Point mutations in a minibinder designed against an acyl carrier protein

The target was an acyl carrier protein from the Patescibacteria group, or possibly one domain of that protein. Its binding site was rich in acidic side chains, interspersed with polar amides and a few hydrophobic residues, and spanned both helices and loops. The binder was a helical protein of 94 residues. All structures and effects described here were computed rather than measured.

Target sequence: MTDTEILEEIKAIIEKQFGIEHENIEEDMELDQDLNITDLEIDDLISAIEYKYDIKIPEEKAADLVKVSDLVAYVYENINKTI

Starting binder sequence: SREEAARIEAELDALFSEYRKVAFRLIGLLKQGFEDADEIEALLDELDAIAARIKAVVERISDPELREKRMQNYHARKADLERVRRALEAWRAQ

Structure prediction before any mutation:
């Protein structure tokens, strides 16, 4: 999958989970300050991403996933490792 | 001024980063339940202290739209901490 396709899918997850309109989600936005997604909610988001892409996001890495683009990059780099 | 606004935003970025790191330590413990109740409470206290620092910085933001947005960031975190603290209290009462 391309990073553009992954970005659109992550936006859809965020929209579904938090009610943030797709058009208001941009890749350079911070999950906590720009999107107002709390740390407990970010953990739920990470779990949804792990399930969707059949990947693992270690807890020591999760705190470093600050922006939407960080989520996209992690998925892009890790999705092919499970195949 | 632009320089003061940039300094405030950098201060908030550092505080949210600190909060996030402590919050993920708390989340790791919560996934195992409440048996580490004293450590969970200590992390809640640390998060409350960081949140108070966030609020103090947010109150110095001059742009009212940005200040309200960052105040919403603060309130969402405080609400989470209250929910976890109530769950800890319920666990201890059984």
């Amino acid at each position: 999958m391309t990073d553009t396709e992954i970005l659109e899918e992550i936006k859809a997850i965020i929209e579904k989970q938090f009610g943030i309109e797709h058009e208001n989600i941009e890749e350079d936005m911070e999950l906590d300050q720009d999107l107002n997604i709390t740390d407990l909610e970010i953990d739920d988001l990470i779990s949804a991403i792990e399930y969707k892409y059949d990947i693992k996001i270690p807890e020591e890495k999760a705190a470093d996933l600050v922006k939407v683009s960080d989520l996209v990059a992690y998925v892009y780099e890790n999705i092919n490792k499970t195949i | 001024s632009r320089e003061e606004a940039a300094r405030i935003e950098a201060e908030l970025d550092a505080l949210f980063s600190e909060y996030r790191k402590v919050a993920f330590r708390l989340i790791g413990l919560l996934k195992q339940g409440f048996e580490d109740a004293d450590e969970i409470e200590a992390l809640l206290d640390e998060l409350d202290a960081i949140a108070a620092r966030i609020k103090a910085v947010v109150e110095r933001i001059s742009d009212p739209e940005l200040r309200e947005k960052r105040m919403q960031n603060y309130h969402a975190r405080k609400a989470d901490l209250e929910r976890v603290r109530r769950a800890l209290e319920a666990w201890r009462a059984q």

On the target, the site comprised Asp32, Gln33, Asp34, Asp39, Leu40, Ile42, Asp43, Ile46, Glu59, Ala62 and Ala63 in helices, and Glu30, Asn36, Thr38 and Val66 in loops. The binder faced it with helices 1 and 3. Each mutant carried one new binder mutation, was built on the best design so far and was compared with it. A mutation was carried forward only where stated.

Mutant 1. Lys31 to Ala, in helix 1, was predicted to weaken binding. The lysine had formed salt bridges with the target's Asp43 and Glu59, whereas alanine made no stable contact. Removing a positive charge from beside these carboxylates probably accounted for the loss.

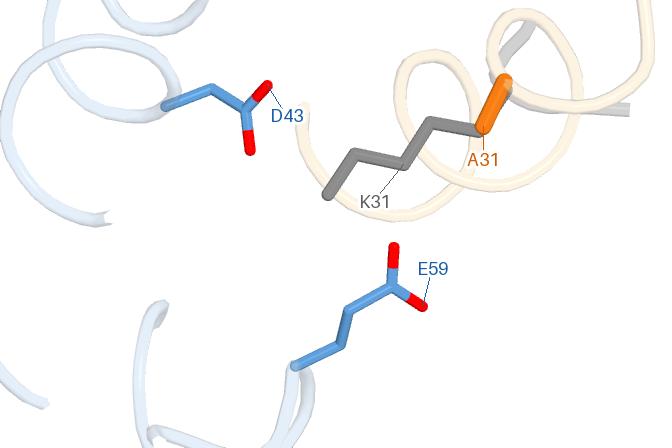
Lys31 to Ala beside the target's Asp43 and Glu59, with the old side chain in gray, the new one in orange and target residues in blue. In every panel, a dashed line is a polar contact in that particular model; the text follows the consensus of the predictions, so the two can differ.

Mutant 2. Phe24 to Leu, in helix 1, was predicted to weaken binding greatly. The ring had rested on a hydrophobic patch formed by the target's Ile42, Ile46, Ala62 and Ala63. Leucine had no lasting contact with the target, and the binder's Asp13 and Phe16 also lost their hold on target Gln33. Hydrophobicity alone was apparently insufficient without the reach and shape of the ring.

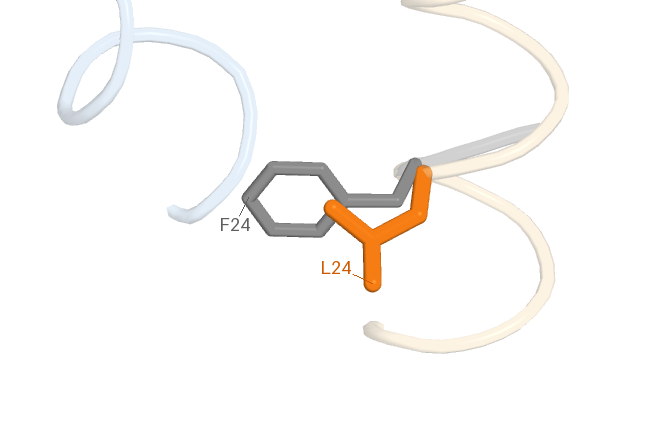
Phe24 to Leu, with the earlier binder overlaid on the new pose and no target residue near enough to be drawn.

Mutant 3. A large weakening of binding was predicted for Leu12 to Tyr, in helix 1. Leucine had only grazed the target's Gln33, and tyrosine hydrogen-bonded to it. However, the binder's Asp13 lost its own bond to Gln33, and Tyr19 came away from target Asp39. The bulky ring may have gained its bond at the expense of the surrounding fit.

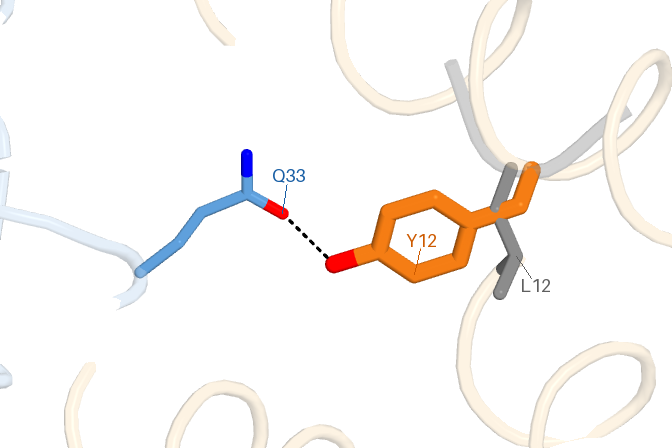
Leu12 to Tyr near the target's Gln33, with the earlier binder overlaid on the new pose.

Mutant 4. Phe24 to Tyr was predicted to weaken binding substantially. Tyrosine still lay against the target's Ala62 and Ala63 but no longer against Ile42 or Ile46. The added hydroxyl, which is costly to bury without a hydrogen-bond partner, probably kept the ring from settling on the isoleucines.

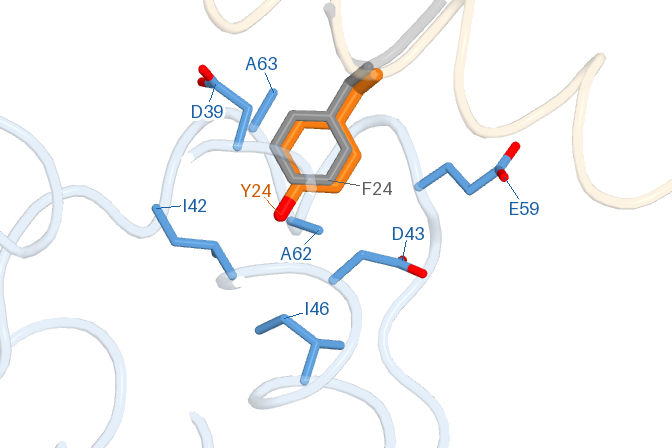
Phe24 to Tyr among target residues including Ile42, Ile46, Ala62 and Ala63.

Mutant 5. With Phe16 to Tyr, in helix 1, binding was predicted to weaken sharply. Phenylalanine had packed against the target's Gln33, and tyrosine touched Asp32 as well. Meanwhile, the hydrogen bond from binder Asn73 to target Asn36 disappeared, suggesting that the longer aromatic side chain disturbed the neighboring polar contacts.

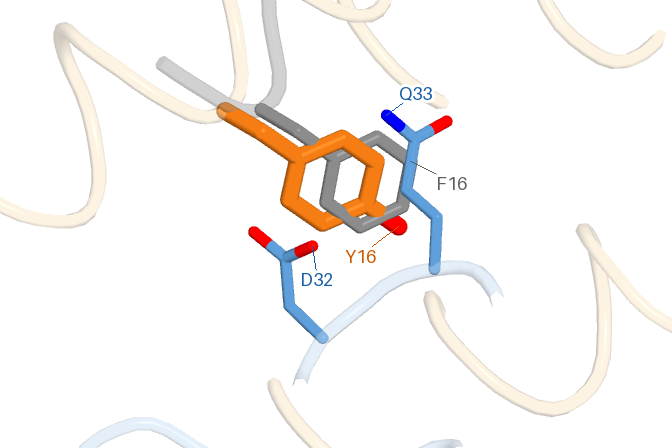
Phe16 to Tyr beside the target's Asp32 and Gln33.

Mutant 6. Arg77 to Gln, in helix 3, was predicted to weaken binding. Arginine had formed a salt bridge with the target's Asp39, hydrogen-bonded to Asn36 and the Ile37 backbone, and packed against Thr38. Glutamine kept the Thr38 contact and hydrogen-bonded to the side chain and backbone of Asp39. A neutral amide was probably an incomplete substitute for a guanidinium group, which supplies both charge and several hydrogen-bond donors.

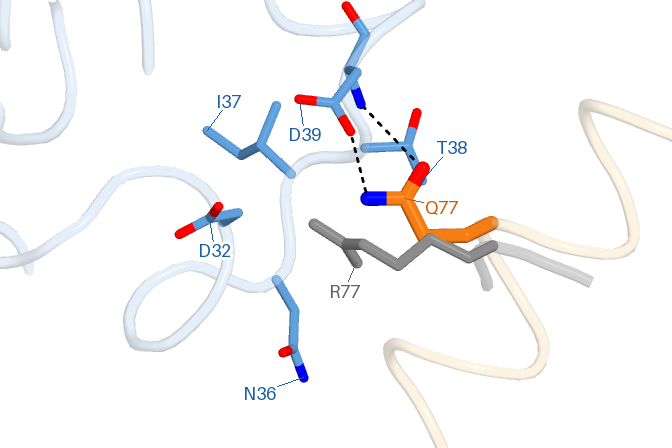
Arg77 to Gln with the target's Asp32, Asn36, Ile37, Thr38 and Asp39.

Mutant 7. Asn73 to Ala, in helix 3, was predicted to weaken binding markedly. Asparagine had leaned on the target's Gln33 and hydrogen-bonded to Asn36, while alanine merely brushed Asn36. The bond from binder Lys69 to the backbone of target Asp34 was also lost. The small amide appeared to help seat helix 3 on this polar stretch.

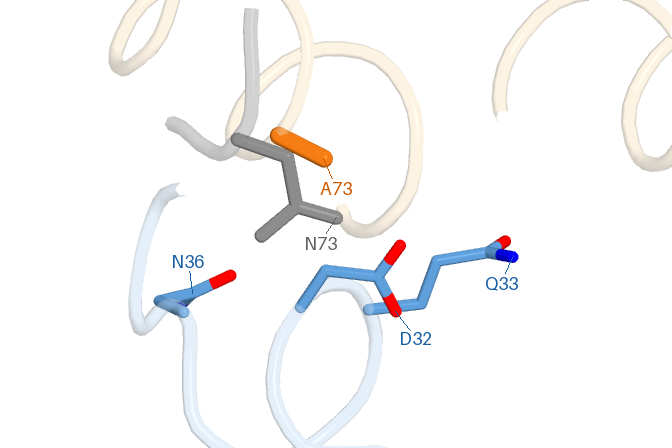
Asn73 to Ala near the target's Asp32, Gln33 and Asn36.

Mutant 8. For Asp80 to His, in helix 3, the prediction was much weaker binding. Aspartate had hydrogen-bonded to the target's Thr38 and packed against both Thr38 and Leu40. Histidine retained only marginal contact with Leu40, and new contacts between helix 1 and target Glu59 did not compensate. Even on this acidic target, a short carboxylate seemed well suited to accepting a bond from threonine.

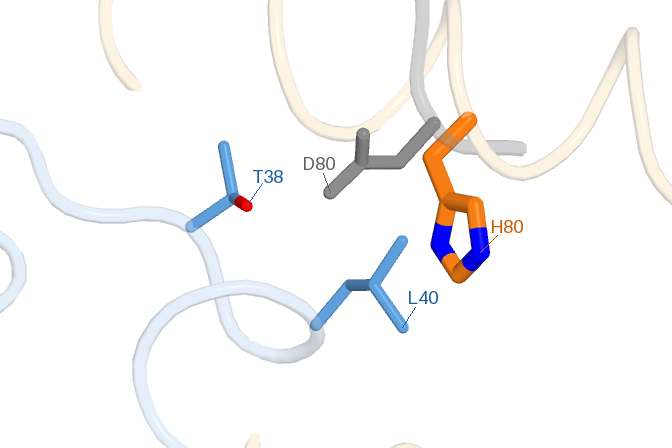
Asp80 to His beside the target's Thr38 and Leu40.

Mutant 9. Asn73 to Lys was predicted to weaken binding severely. The complex could not be modelled with confidence, so it was unclear what replaced the asparagine's contacts with target Gln33 and Asn36. A positive charge might seem attractive near so many carboxylates, but the long side chain may not have fitted where the short amide did.

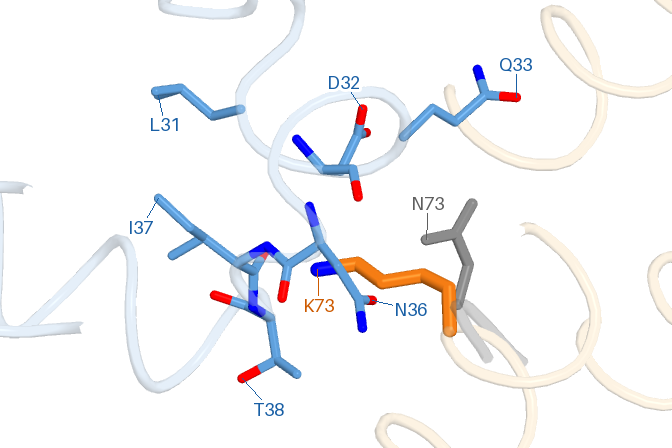
Asn73 to Lys, with the mutant overlaid on the earlier design's pose near target residues including Asp32, Gln33 and Asn36.

Mutant 10. Phe16 to Met was predicted to strengthen binding. Methionine packed against the target's Asp32, whereas the ring had contacted Gln33. The binder's Arg20 gave up its salt bridge with Asp32 and Arg77 formed one, while Asn73 gained a bond to the Asp32 backbone. Binder Asp13 and Arg77 lost hydrogen bonds to target Gln33 and the Ile37 backbone, respectively. A slimmer, flexible side chain may have let both helices settle more favorably. This mutant became the best design so far, and Met16 was carried forward.

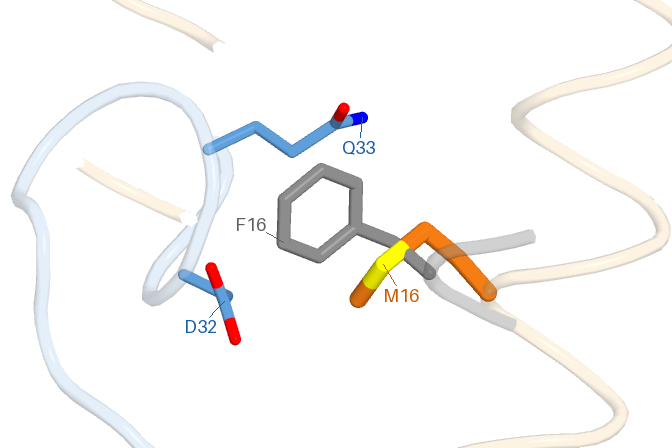
Phe16 to Met beside the target's Asp32 and Gln33.

Mutant 11. Met16 to Ala was predicted to weaken binding. Alanine lost the packing against target Asp32 and scarcely reached either it or Gln33. The binder's Arg20 regained its salt bridge with Asp32 but lost its bond to the backbone of target Ala63. The benefit of methionine therefore seemed to involve filling some space, beyond simply removing the ring.

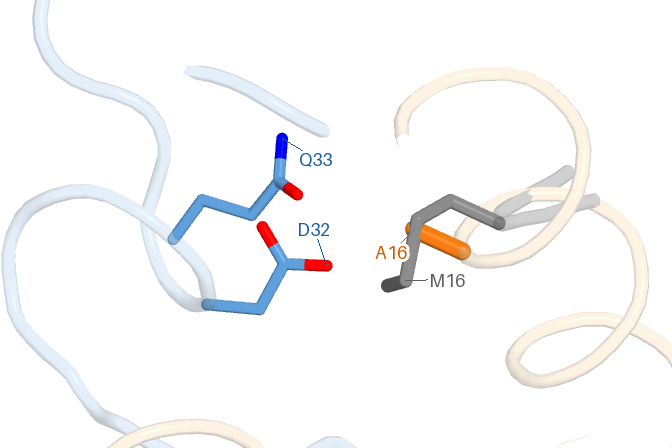
Met16 to Ala near the target's Asp32 and Gln33.

Mutant 12. Weaker binding was predicted for Asp13 to Gln, in helix 1. The mutation removed a negative charge close to the target's Glu30, leaving a glutamine in only faint contact with Glu30 and Gln33. However, binder Met16 shifted from target Asp32 to Gln33, and binder Asp80 came near the like charge of target Glu41. These rearrangements may have outweighed any relief of repulsion.

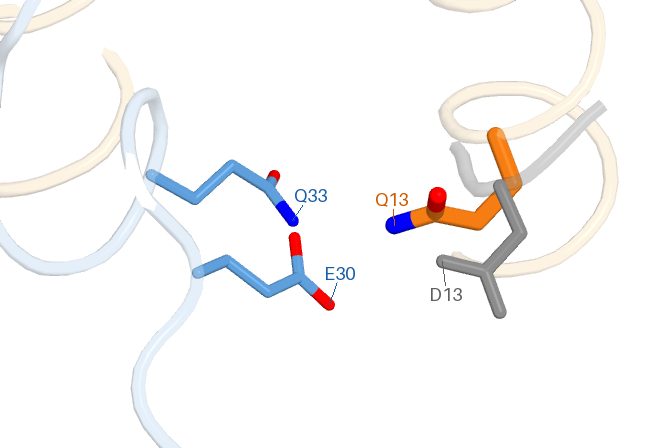
Asp13 to Gln near the target's Glu30 and Gln33.

Mutant 13. Phe24 to Tyr, this time alongside Met16, was predicted to weaken binding. Phenylalanine had spanned the target's Asp39, Ile42, Asp43, Ile46, Ala62 and Ala63, and tyrosine kept only the two alanines. As in mutant 4, the hydroxyl appeared incompatible with covering the whole patch.

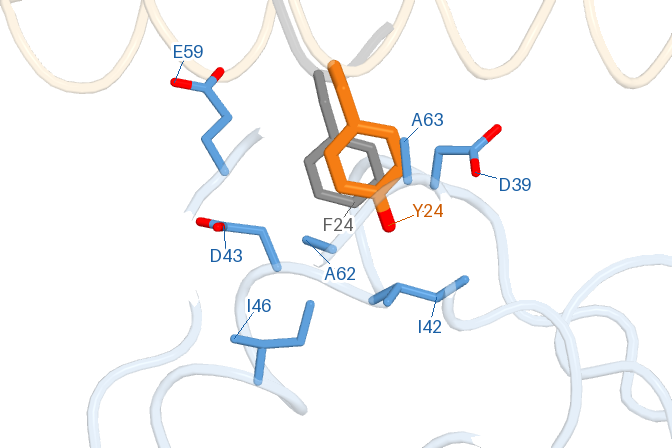
Phe24 to Tyr with target residues including Asp39, Ile42, Asp43, Ile46, Ala62 and Ala63.

Mutant 14. With Ala23 to Met, in helix 1, binding was predicted to strengthen. Alanine had touched only the target's Asp39, while methionine also reached Leu40. Binder Tyr19 lost contact with Asp39, and binder Asn73 lost its bond to the backbone of target Asp32. Additional hydrophobic packing against the leucine probably outweighed these losses. This mutant became the best design so far, carrying both Met16 and Met23 forward.

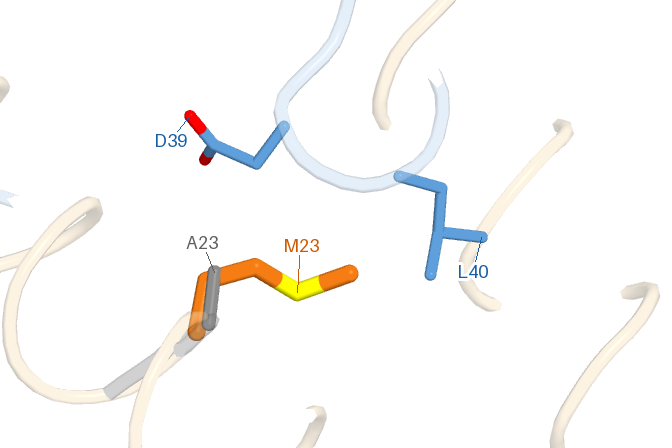
Ala23 to Met beside the target's Asp39 and Leu40.

Mutant 15. Arg77 to Lys was predicted to weaken binding considerably. Lysine preserved the salt bridge with the target's Asp32, so that contact did not explain the result. Elsewhere, binder Phe24 and Ile27 both lost their packing against target Asp39. Together with mutant 6, this suggested that the length and shape of arginine mattered, and that charge alone was not enough.

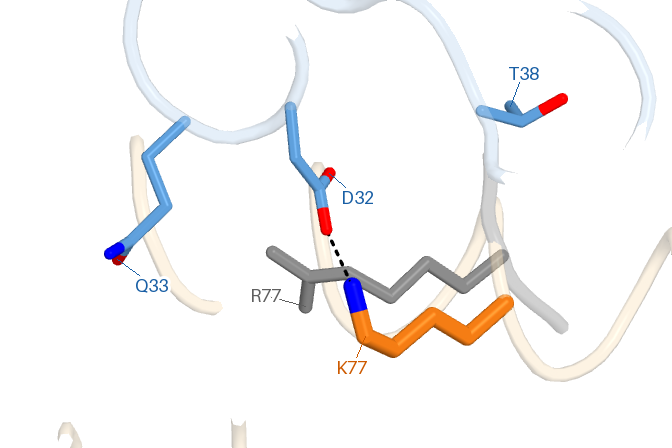
Arg77 to Lys near the target's Asp32, Gln33 and Thr38.

Mutant 16. The reversion Met16 to Phe was predicted to weaken binding greatly. In the best design so far, methionine made only light contact with the target's Asp32 and Gln33. The ring again packed against Gln33, and the salt bridge to Asp32 passed from binder Arg77 back to Arg20. This reversed the exchange seen in mutant 10, suggesting that position 16 acted partly by organizing its neighbors.

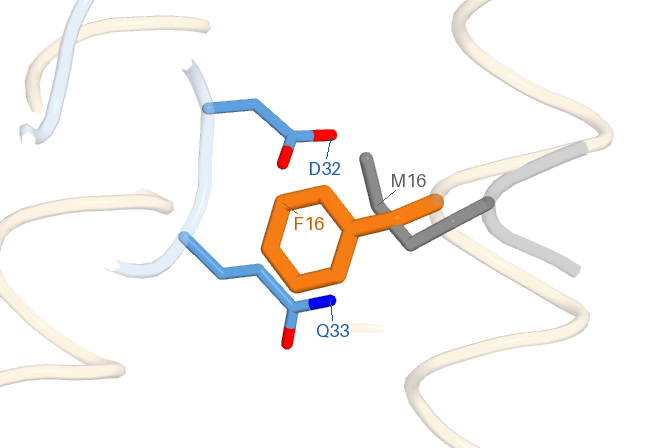
Met16 to Phe beside the target's Asp32 and Gln33.

Mutant 17. Much weaker binding was predicted for Arg70 to Leu, in helix 3. Arginine had packed against the target's Gln33 and hydrogen-bonded to both its side chain and its backbone. Leucine preserved the packing but could form neither bond, and binder Asn73 also came away from Gln33. The loss of hydrogen-bond donors was the likely cause.

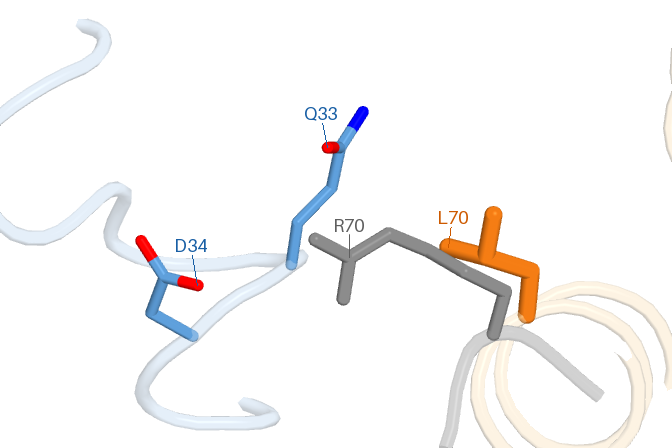
Arg70 to Leu near the target's Gln33 and Asp34.

Mutant 18. Leu12 to Tyr, now with both methionines present, was predicted to weaken binding sharply. Tyrosine packed against and hydrogen-bonded to the target's Gln33, which leucine had hardly reached, but binder Arg70 lost its bond to the Gln33 backbone. New salt bridges from binder Lys69 and Arg77 to target Asp34 and Asp39, respectively, did not compensate. As in mutant 3, the ring seemed to displace existing interactions around Gln33.

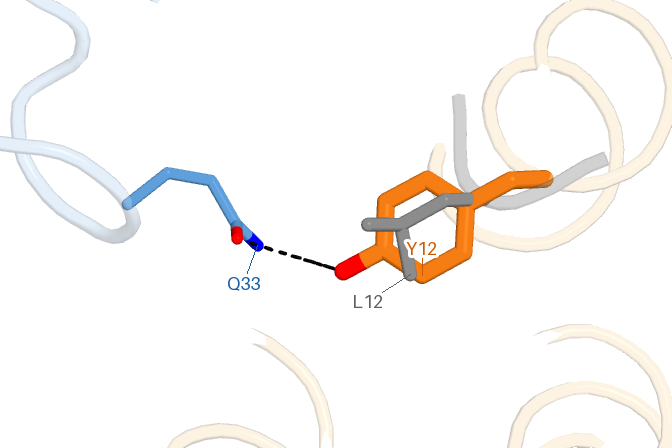
Leu12 to Tyr beside the target's Gln33.

Mutant 19. Asn73 to Phe was predicted to weaken binding substantially. The ring packed against the target's Asp32, but the contact with Gln33 and the hydrogen bond to Asn36 were lost. Alanine, lysine and phenylalanine had all fared poorly here, which pointed to a need for both the compact size and the hydrogen bonding of asparagine.

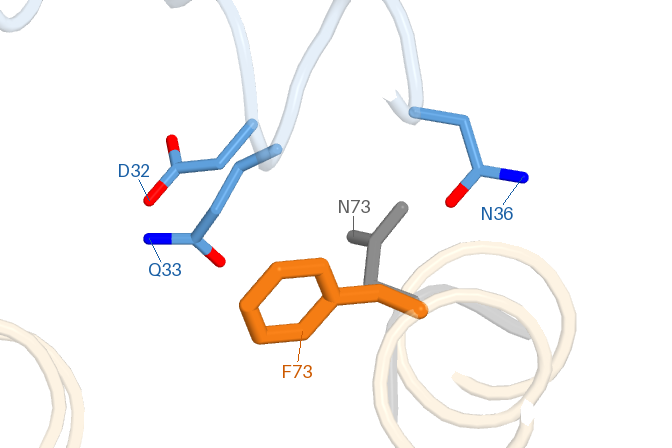
Asn73 to Phe near the target's Asp32, Gln33 and Asn36.

The best design overall was mutant 14, which combined Phe16 to Met with Ala23 to Met. It was predicted to bind much more strongly than the starting design, and its interface was modelled with confidence.

Final binder sequence: SREEAARIEAELDALMSEYRKVMFRLIGLLKQGFEDADEIEALLDELDAIAARIKAVVERISDPELREKRMQNYHARKADLERVRRALEAWRAQ

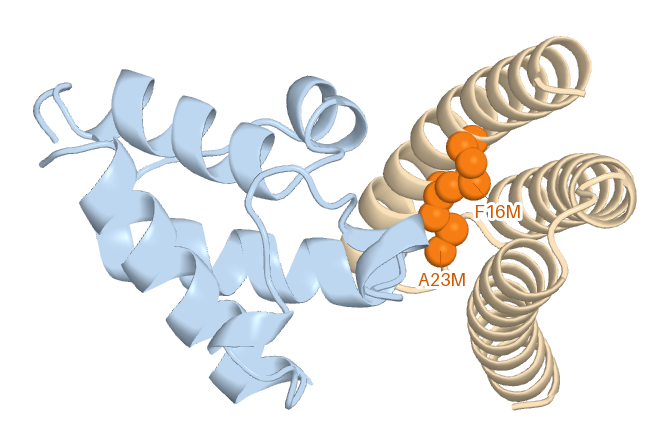
The whole final complex, with the target in pale blue, the binder in pale orange and the side chains that differ from the start as orange spheres.

On helix 1, the predictions favored an unsubstituted aromatic ring at position 24, covering the target's Ile42, Ile46, Ala62 and Ala63, and a long hydrophobic side chain at position 23, reaching target Leu40. They also favored a positive charge at position 31, opposite target Asp43, and flexible methionine over either an aromatic ring or alanine at position 16. Binder Arg20, against target Ala63 and Val66, and binder Ile27, against target Asp39, Leu40 and Asp43, completed this face but were not mutated.

On helix 3, the predictions favored closely matched polar side chains: Arg70 bonding to target Gln33, Asn73 to target Asn36, Arg77 to target Asp32 and Asp80 to target Thr38. They disfavored tyrosine at binder positions 12, 16 and 24, leucine at 24 or 70, and every replacement tried at 73. Charge alone was a poor guide despite the acidic surface, since lysine at 73 or 77 and removal of the carboxylate at 13 or 80 were all predicted to weaken binding.